Designing an antibody against the repressor YtrA

This site on YtrA, an HTH-type transcriptional repressor from Sedimentisphaera, poses a mixed chemical problem. Nonpolar side chains lie among serines and charged groups, so a binder must cover greasy surface while compensating the polar atoms it takes out of water.

Target sequence: MIINIDTHSGIPIYRQITGEIKNLILSGTLTAGEQMPSVRELSAQLRVNPMTVSKAYSNLEMEGFFERRRGVGMFVNPQSEELREENGEQIIKDSLKSTVSRARSFGISKAELARIVQNLYESYSKGENDE

Starting antibody Fv: VH: DVQLQESGPSLVKPSQTLSLTCSVTGDSITRSAWSWIRKFPGNRLEYMGFVTSNGDTYYNPSLKSRISITRDTSKNQYYLDLNSVTTEDTATYYCANLFYAYWGQGTLVTVSA VL: DIVLTQSPATLSVTPGNSVSLSCRASQSVGNDLHWYQQKSHESPRLLIKYASELHSGIPSRFSGSGSGTDFTLSINSVETEDFGMYFCQQSNSATATFGGGTKLEIK

Predicted starting complex, target first:
Amino acid sequence: MIINIDTHSGIPIYRQITGEIKNLILSGTLTAGEQMPSVRELSAQLRVNPMTVSKAYSNLEMEGFFERRRGVGMFVNPQSEELREENGEQIIKDSLKSTVSRARSFGISKAELARIVQNLYESYSKGENDE
Amino acid sequence: DVQLQESGPSLVKPSQTLSLTCSVTGDSITRSAWSWIRKFPGNRLEYMGFVTSNGDTYYNPSLKSRISITRDTSKNQYYLDLNSVTTEDTATYYCANLFYAYWGQGTLVTVSA
Amino acid sequence: DIVLTQSPATLSVTPGNSVSLSCRASQSVGNDLHWYQQKSHESPRLLIKYASELHSGIPSRFSGSGSGTDFTLSINSVETEDFGMYFCQQSNSATATFGGGTKLEIK
Repeated sequence: MIINIDTHSGIPIYRQITGEIKNLILSGTLTAGEQMPSVRELSAQLRVNPMTVSKAYSNLEMEGFFERRRGVGMFVNPQSEELREENGEQIIKDSLKSTVSRARSFGISKAELARIVQNLYESYSKGENDE
Repeated sequence: DVQLQESGPSLVKPSQTLSLTCSVTGDSITRSAWSWIRKFPGNRLEYMGFVTSNGDTYYNPSLKSRISITRDTSKNQYYLDLNSVTTEDTATYYCANLFYAYWGQGTLVTVSA
Repeated sequence: DIVLTQSPATLSVTPGNSVSLSCRASQSVGNDLHWYQQKSHESPRLLIKYASELHSGIPSRFSGSGSGTDFTLSINSVETEDFGMYFCQQSNSATATFGGGTKLEIK
């Protein structure tokens, strides 16, 4: 499992963790019923405060992406497919926040950013893509 | 709404164990992380440690040999034990949830002979 | 441990004027820096989270800025209810730490 943290993004680390995990669930990289690493294990892997990981896990559980099995740990909710449909727009919004923030810091205008997004979307439709 | 309330002795003798209870209402302690923080005379705040939603604990290294944080999920309470106290442990002790900025009222514990 | 140094230790201000309080970290904390207010005999009150996010219910005259090692809490048009202690707190490292505080008092 690979989670990328960008300390320069302006997005709180716990929100980056929740967004990355949601993307992994939506892509199928994390499958329904899969056991997540413990707070201690993931915080050591990411070199972040254990409380930050704990906050991310709590939010994911509250949103229905995780289920807790007492005495065992955190698991990807078996019904994660239904959550994809119900949360799709919000998940895309959350993923775009860091991109919008970074674009603003580079001086990319709203119009330029919208055009970049359109071009990327259309490149997937044509079946062409970057490697 | 969520409320936190500290309880325990206000006076503890040196070398004894300071034991405090935080009673939480309005939310389950299994759904979040819960902290102990203390304020010394002179307004210095010290983060003592926390317990996660699944019961794992993390302690300030300066207290590691003396501190224990436990919980009772059936009572919706979590606890602080601080062993071998000295007069330097005199402080106001707070339980808190730093995710949502919930704090107890604080309880002053004086350590003296 | 990450040391947070707050300055000034005491800041005297006439109500209606604006002030800025400084917090400097001994190493980068990214934006995992939070600001609290504490009045006598009260619990700490969260004002700003993650360097610049205003906490729910906090008046808009409070704002935060900075990242990495240098952070500022700004109070625009100080009101009499704003006097008290102000603490910064970092949550970047495994052991959270607080600054020594700035006392905001009436001039």

Binder residues carry H: or L: for the heavy or light chain, numbered sequentially along each, and target residues have no prefix. All structures and effects here come from modelling the interface, not from measurement.

At the start, H:F50 rests on P50 and M51, and H:F99 on M51, S54 and K55. The light chain meets N49 and the stretch from G10 to R15. Each candidate is built on, and compared with, the best design so far.

1. Problem: Is predicted binding lower or higher after H:S35A and L:Y50F? Solution: Lower. Originally, H:S35 grazes M51 and L:Y50 lies against P12 and Y14. Each mutation removes a hydroxyl, but the candidate has no reliable modelled placement to show which loss matters. Neither is kept.

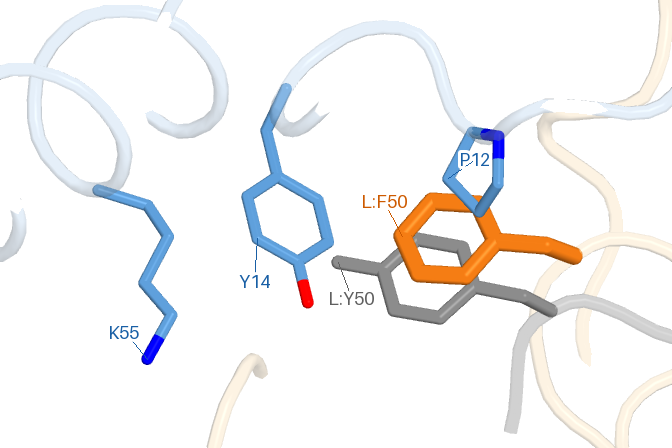
L:Y50F near P12, Y14 and K55, with the old side chain gray, the new one orange and target residues blue. Throughout, dashed lines are the polar contacts of just the one model drawn; the text counts only contacts that most of the models share.

2. Problem: Do H:S53Q and L:N92L make a better, worse or equivalent binder? Solution: Better, by prediction. In CDR-H2, serine hydrogen-bonds to R68, whereas the longer glutamine reaches S54 and S58 and holds R68 through its backbone. In CDR-L3, asparagine only brushes I13, V48 and N49, while leucine settles against I13 and forms a backbone-to-backbone hydrogen bond with N49. Either could supply the gain, and both carry forward.

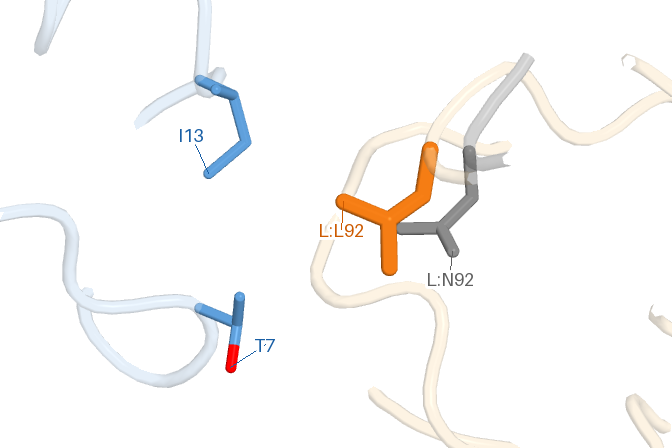
L:N92L beside T7 and I13.

3. Problem: Should I prioritize H:T30D with H:Y58W? Solution: Yes, predicted binding rises. In CDR-H1, a backbone hydrogen bond to R68 gives way to aspartate's salt bridges with R68 and R70. Tryptophan finds no stable contact, losing tyrosine's packing against V39, R40 and P50 and its bond to the R40 backbone. Elsewhere, H:R31 and H:Q53 gain hydrogen bonds while the light chain sheds some contacts. Charge pairing may outweigh the losses, though the mutations are not separated. Both are kept.

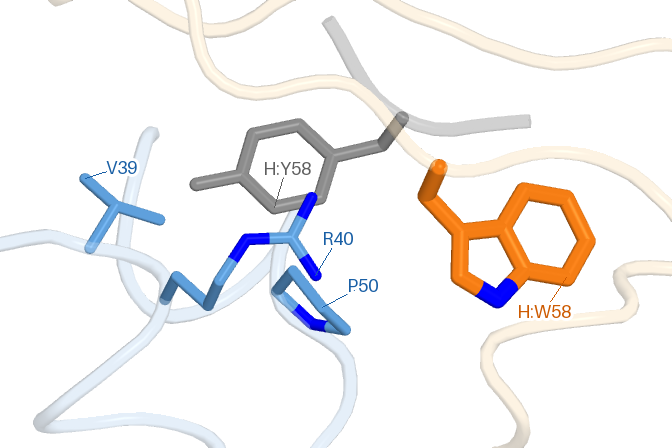
H:Y58W beside V39, R40 and P50.

4. Problem: If built, would a candidate with L:Y50M and L:L92V beat the best design so far? Solution: Probably not; it is predicted to fall far short. Flexible methionine replaces the ring against P12 and Y14, and valine shortens a leucine that now only skims I13 and N49. No dependable complex emerges, so lost ring packing is only a possible cause.

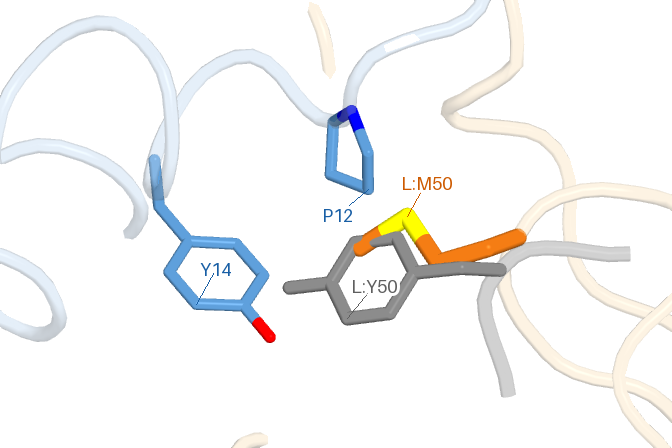
L:Y50M beside P12 and Y14.

5. Problem: Should I expect H:T52G and L:E53D to boost binding? Solution: No, expect a steep decline. H:T52 makes glancing contact with V39, and L:E53 forms a salt bridge with R15. The new arrangement is uncertain, but aspartate may be too short to reach R15, and glycine may loosen CDR-H2.

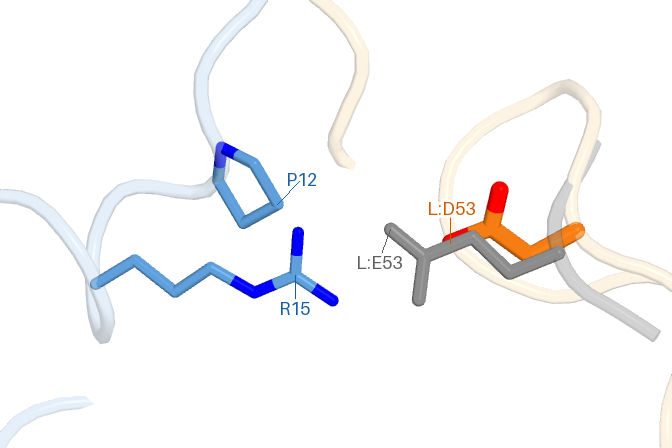
L:E53D near P12 and R15.

6. Problem: Is computed binding lower or higher after H:D30T and H:D56N? Solution: Much lower. H:D30 pairs with R68 and R70, and H:D56 lies against R40. Removing negative charge beside these arginines plausibly costs attraction, although the candidate cannot be placed well enough to check.

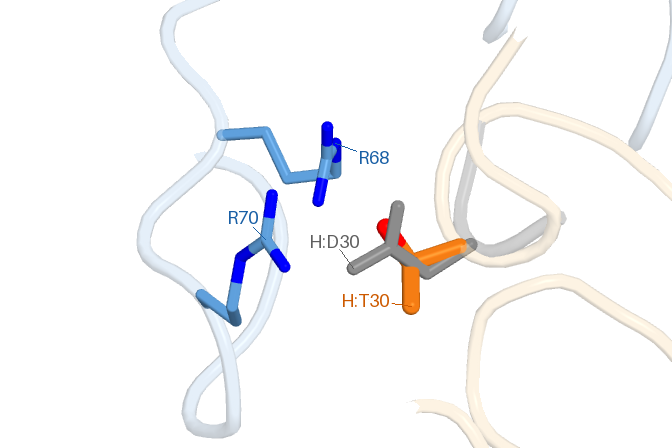
H:D30T near R68 and R70, with the candidate overlaid on the earlier design's pose.

7. Problem: Is the binder better, worse or equivalent with L:Y50R? Solution: Far worse, in the prediction. This lone CDR-L2 mutation swaps the ring on P12 and Y14 for a flexible, positively charged chain. The resulting contacts are unclear, but the outcome suggests that this patch prefers tyrosine, whose flat face suits proline and aromatic neighbours.

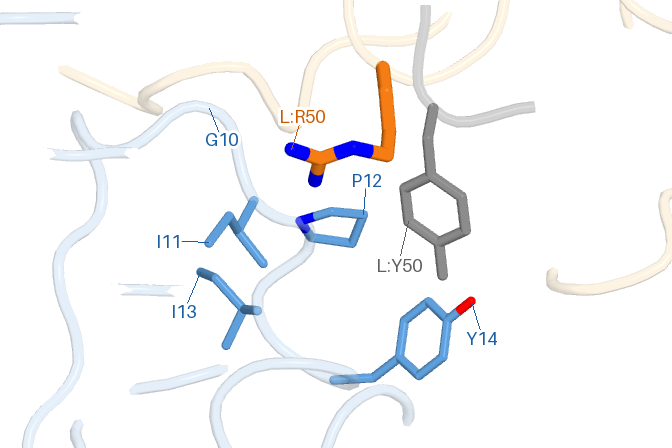
L:Y50R beside the target stretch from G10 to Y14.

8. Problem: Does H:R31F deserve priority when choosing binders to make? Solution: No, modelled binding falls sharply. Arginine forms a salt bridge with E61, bonds to S58 through its backbone and leans on R68 despite their like charges. Phenylalanine touches E61 and R68 but makes neither polar link. Those links apparently matter more than relieving the repulsion.

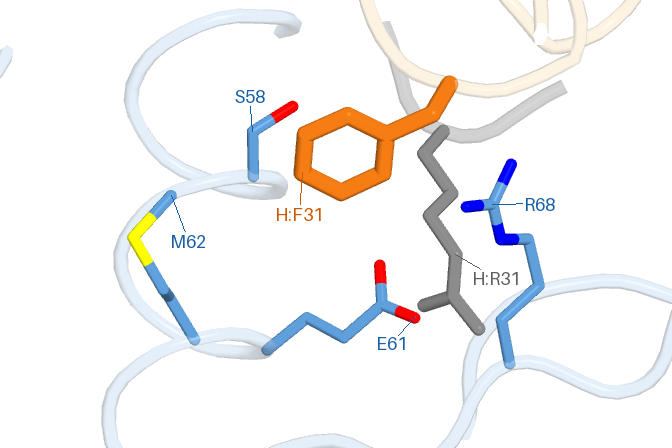
H:R31F among S58, E61, M62 and R68.

9. Problem: Would a candidate with L:G30H and L:Y50M outbind the best design so far? Solution: Probably not; it is expected to trail by a wide margin. Histidine adds bulk where glycine scarcely meets T7, and methionine again removes the ring from P12 and Y14. The binding geometry is unresolved, but the result fits the other tyrosine replacements without clearing histidine of blame.

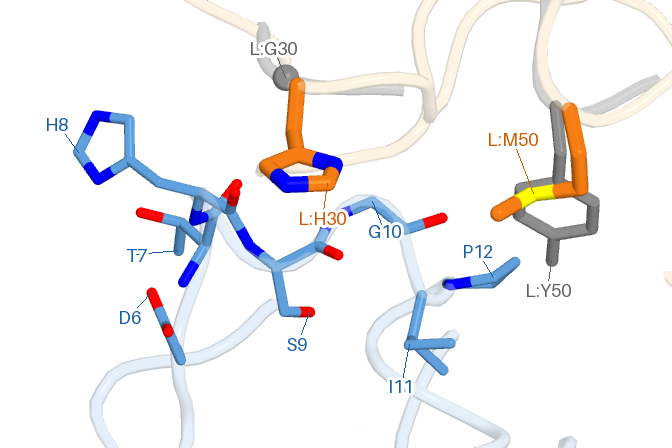
L:Y50M and L:G30H near target residues D6 to P12, overlaid on the earlier design's pose.

10. Problem: Is a boost likely from H:D30T with H:Q53S? Solution: No, expect a large drop. Threonine trades the R68 and R70 salt bridges for a backbone bond to R68. Serine gives up glutamine's bonds to S54 and S58 and merely brushes R68. H:D56 also leaves R40, and the restored backbone bond between L:L92 and N49 seems too little to compensate.

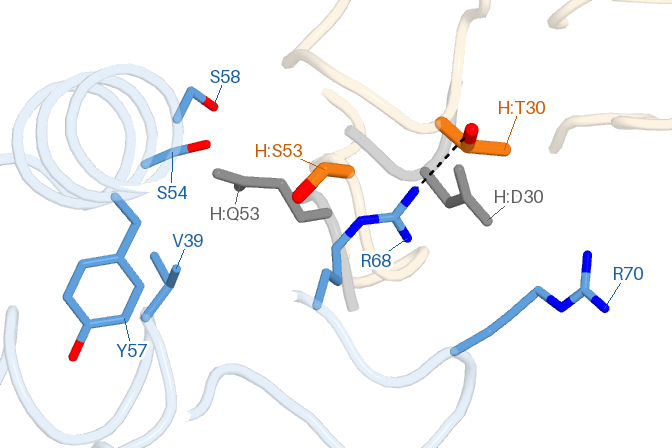
H:Q53S and H:D30T with S54, S58, R68 and R70.

11. Problem: Do H:R31E and L:D32Y leave predicted binding lower or higher? Solution: Far lower. Glutamate puts a negative charge where arginine pairs with E61, and tyrosine enlarges a residue that hardly reaches I13. Repulsion and crowding are both plausible, but there is no trustworthy structure to confirm either.

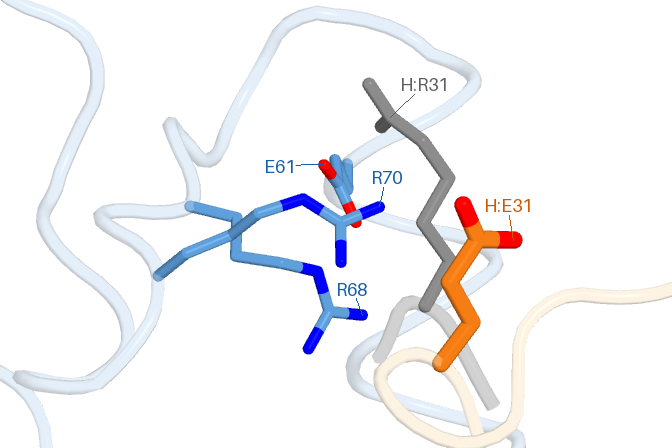
H:R31E near E61, R68 and R70.

12. Problem: Do H:Q53S and H:W58Y give a better, worse or equivalent binder? Solution: Worse, as computed. Tyrosine recovers its contacts with V39, R40 and P50, and L:L92 regains its N49 bond. However, serine again loses S54 and S58, and H:D56 slips off R40. Both candidates that restore this serine decline, which points toward glutamine's value without isolating it.

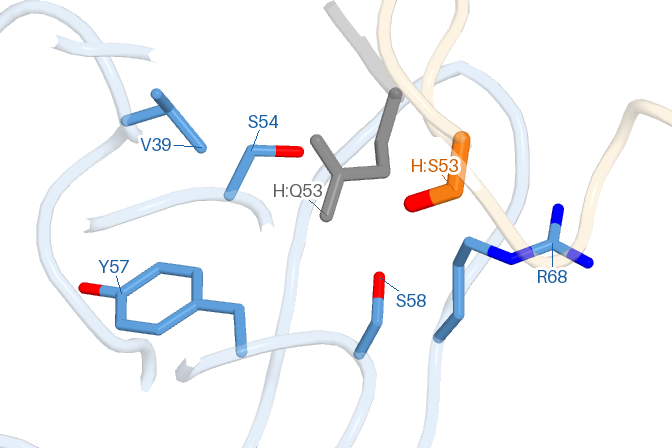
H:Q53S among V39, S54, Y57, S58 and R68.

13. Problem: Should I prioritize H:F50M with H:D56T? Solution: No, predicted binding drops heavily. The mutations remove the aromatic ring covering P50 and M51 and the carboxylate next to R40. Either loss could be responsible, as the candidate finds no convincing fit on the target.

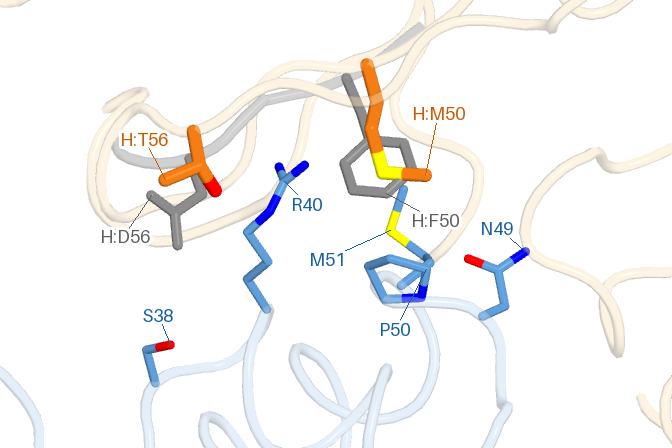
H:F50M and H:D56T near R40, P50 and M51.

14. Problem: If built, would H:T52V beat the best design so far? Solution: Most likely, yes, and by a large predicted margin. Threonine only grazes V39, while valine nestles against V39 and S54. Exchanging a hydroxyl for a methyl keeps the branched shape and probably suits the nonpolar V39 better. Packing also appears between H:W58 and R40, H:F99 and S58, and L:A94 and P50, although H:Q53 loses its S58 bond. The mutation is kept.

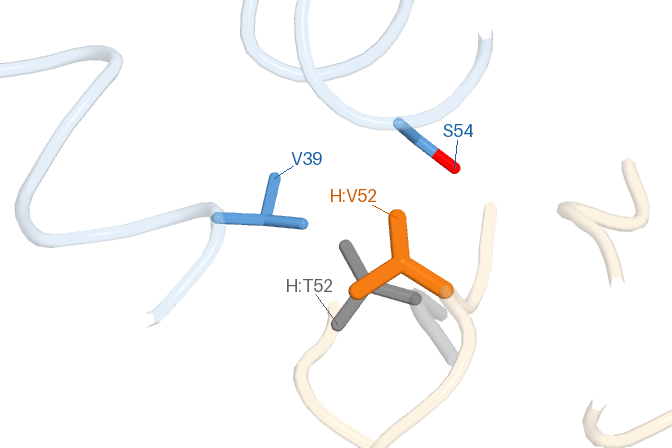
H:T52V beside V39 and S54.

The best design overall carries H:T30D, H:T52V, H:S53Q, H:Y58W and L:N92L. It is predicted to bind far better than the start, with a confidently modelled interface.

Final sequence: VH: DVQLQESGPSLVKPSQTLSLTCSVTGDSIDRSAWSWIRKFPGNRLEYMGFVVQNGDTWYNPSLKSRISITRDTSKNQYYLDLNSVTTEDTATYYCANLFYAYWGQGTLVTVSA VL: DIVLTQSPATLSVTPGNSVSLSCRASQSVGNDLHWYQQKSHESPRLLIKYASELHSGIPSRFSGSGSGTDFTLSINSVETEDFGMYFCQQSLSATATFGGGTKLEIK

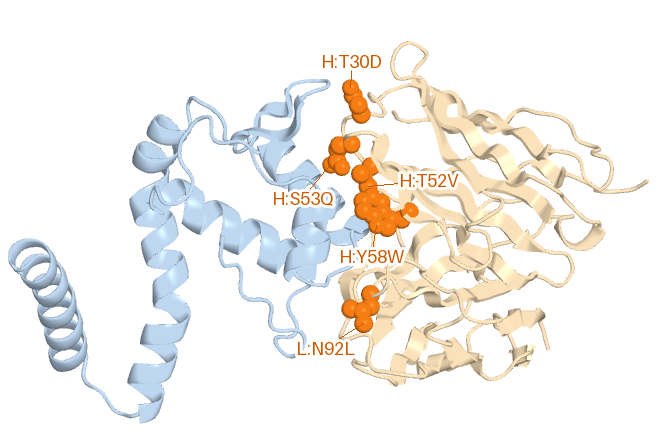
The final complex, with the target pale blue, the binder pale orange and side chains that differ from the start as orange spheres.

What does YtrA want from a binder? The predictions favor a nonpolar centre, with aromatic H:F50 and H:F99 around M51 and a small hydrophobic side chain, H:V52, against V39. That valine is the only gain traced to a single mutation. Beside it, they favor a long hydrogen-bonding residue, H:Q53, for S54, and on the light chain L:Y50 over P12 and Y14. The individual worth of H:W58 and L:L92 remains unsettled.

Around that centre, the favored design matches charges: H:D30 with R68 and R70, H:D56 with R40, L:E53 with R15, and H:R31 with E61. The predictions argue against replacing L:Y50 or trading the H:R31 salt bridge for bulk. On the weaker evidence of paired mutations, they also discourage neutralizing or shortening those acidic side chains, or cutting H:Q53 back to serine.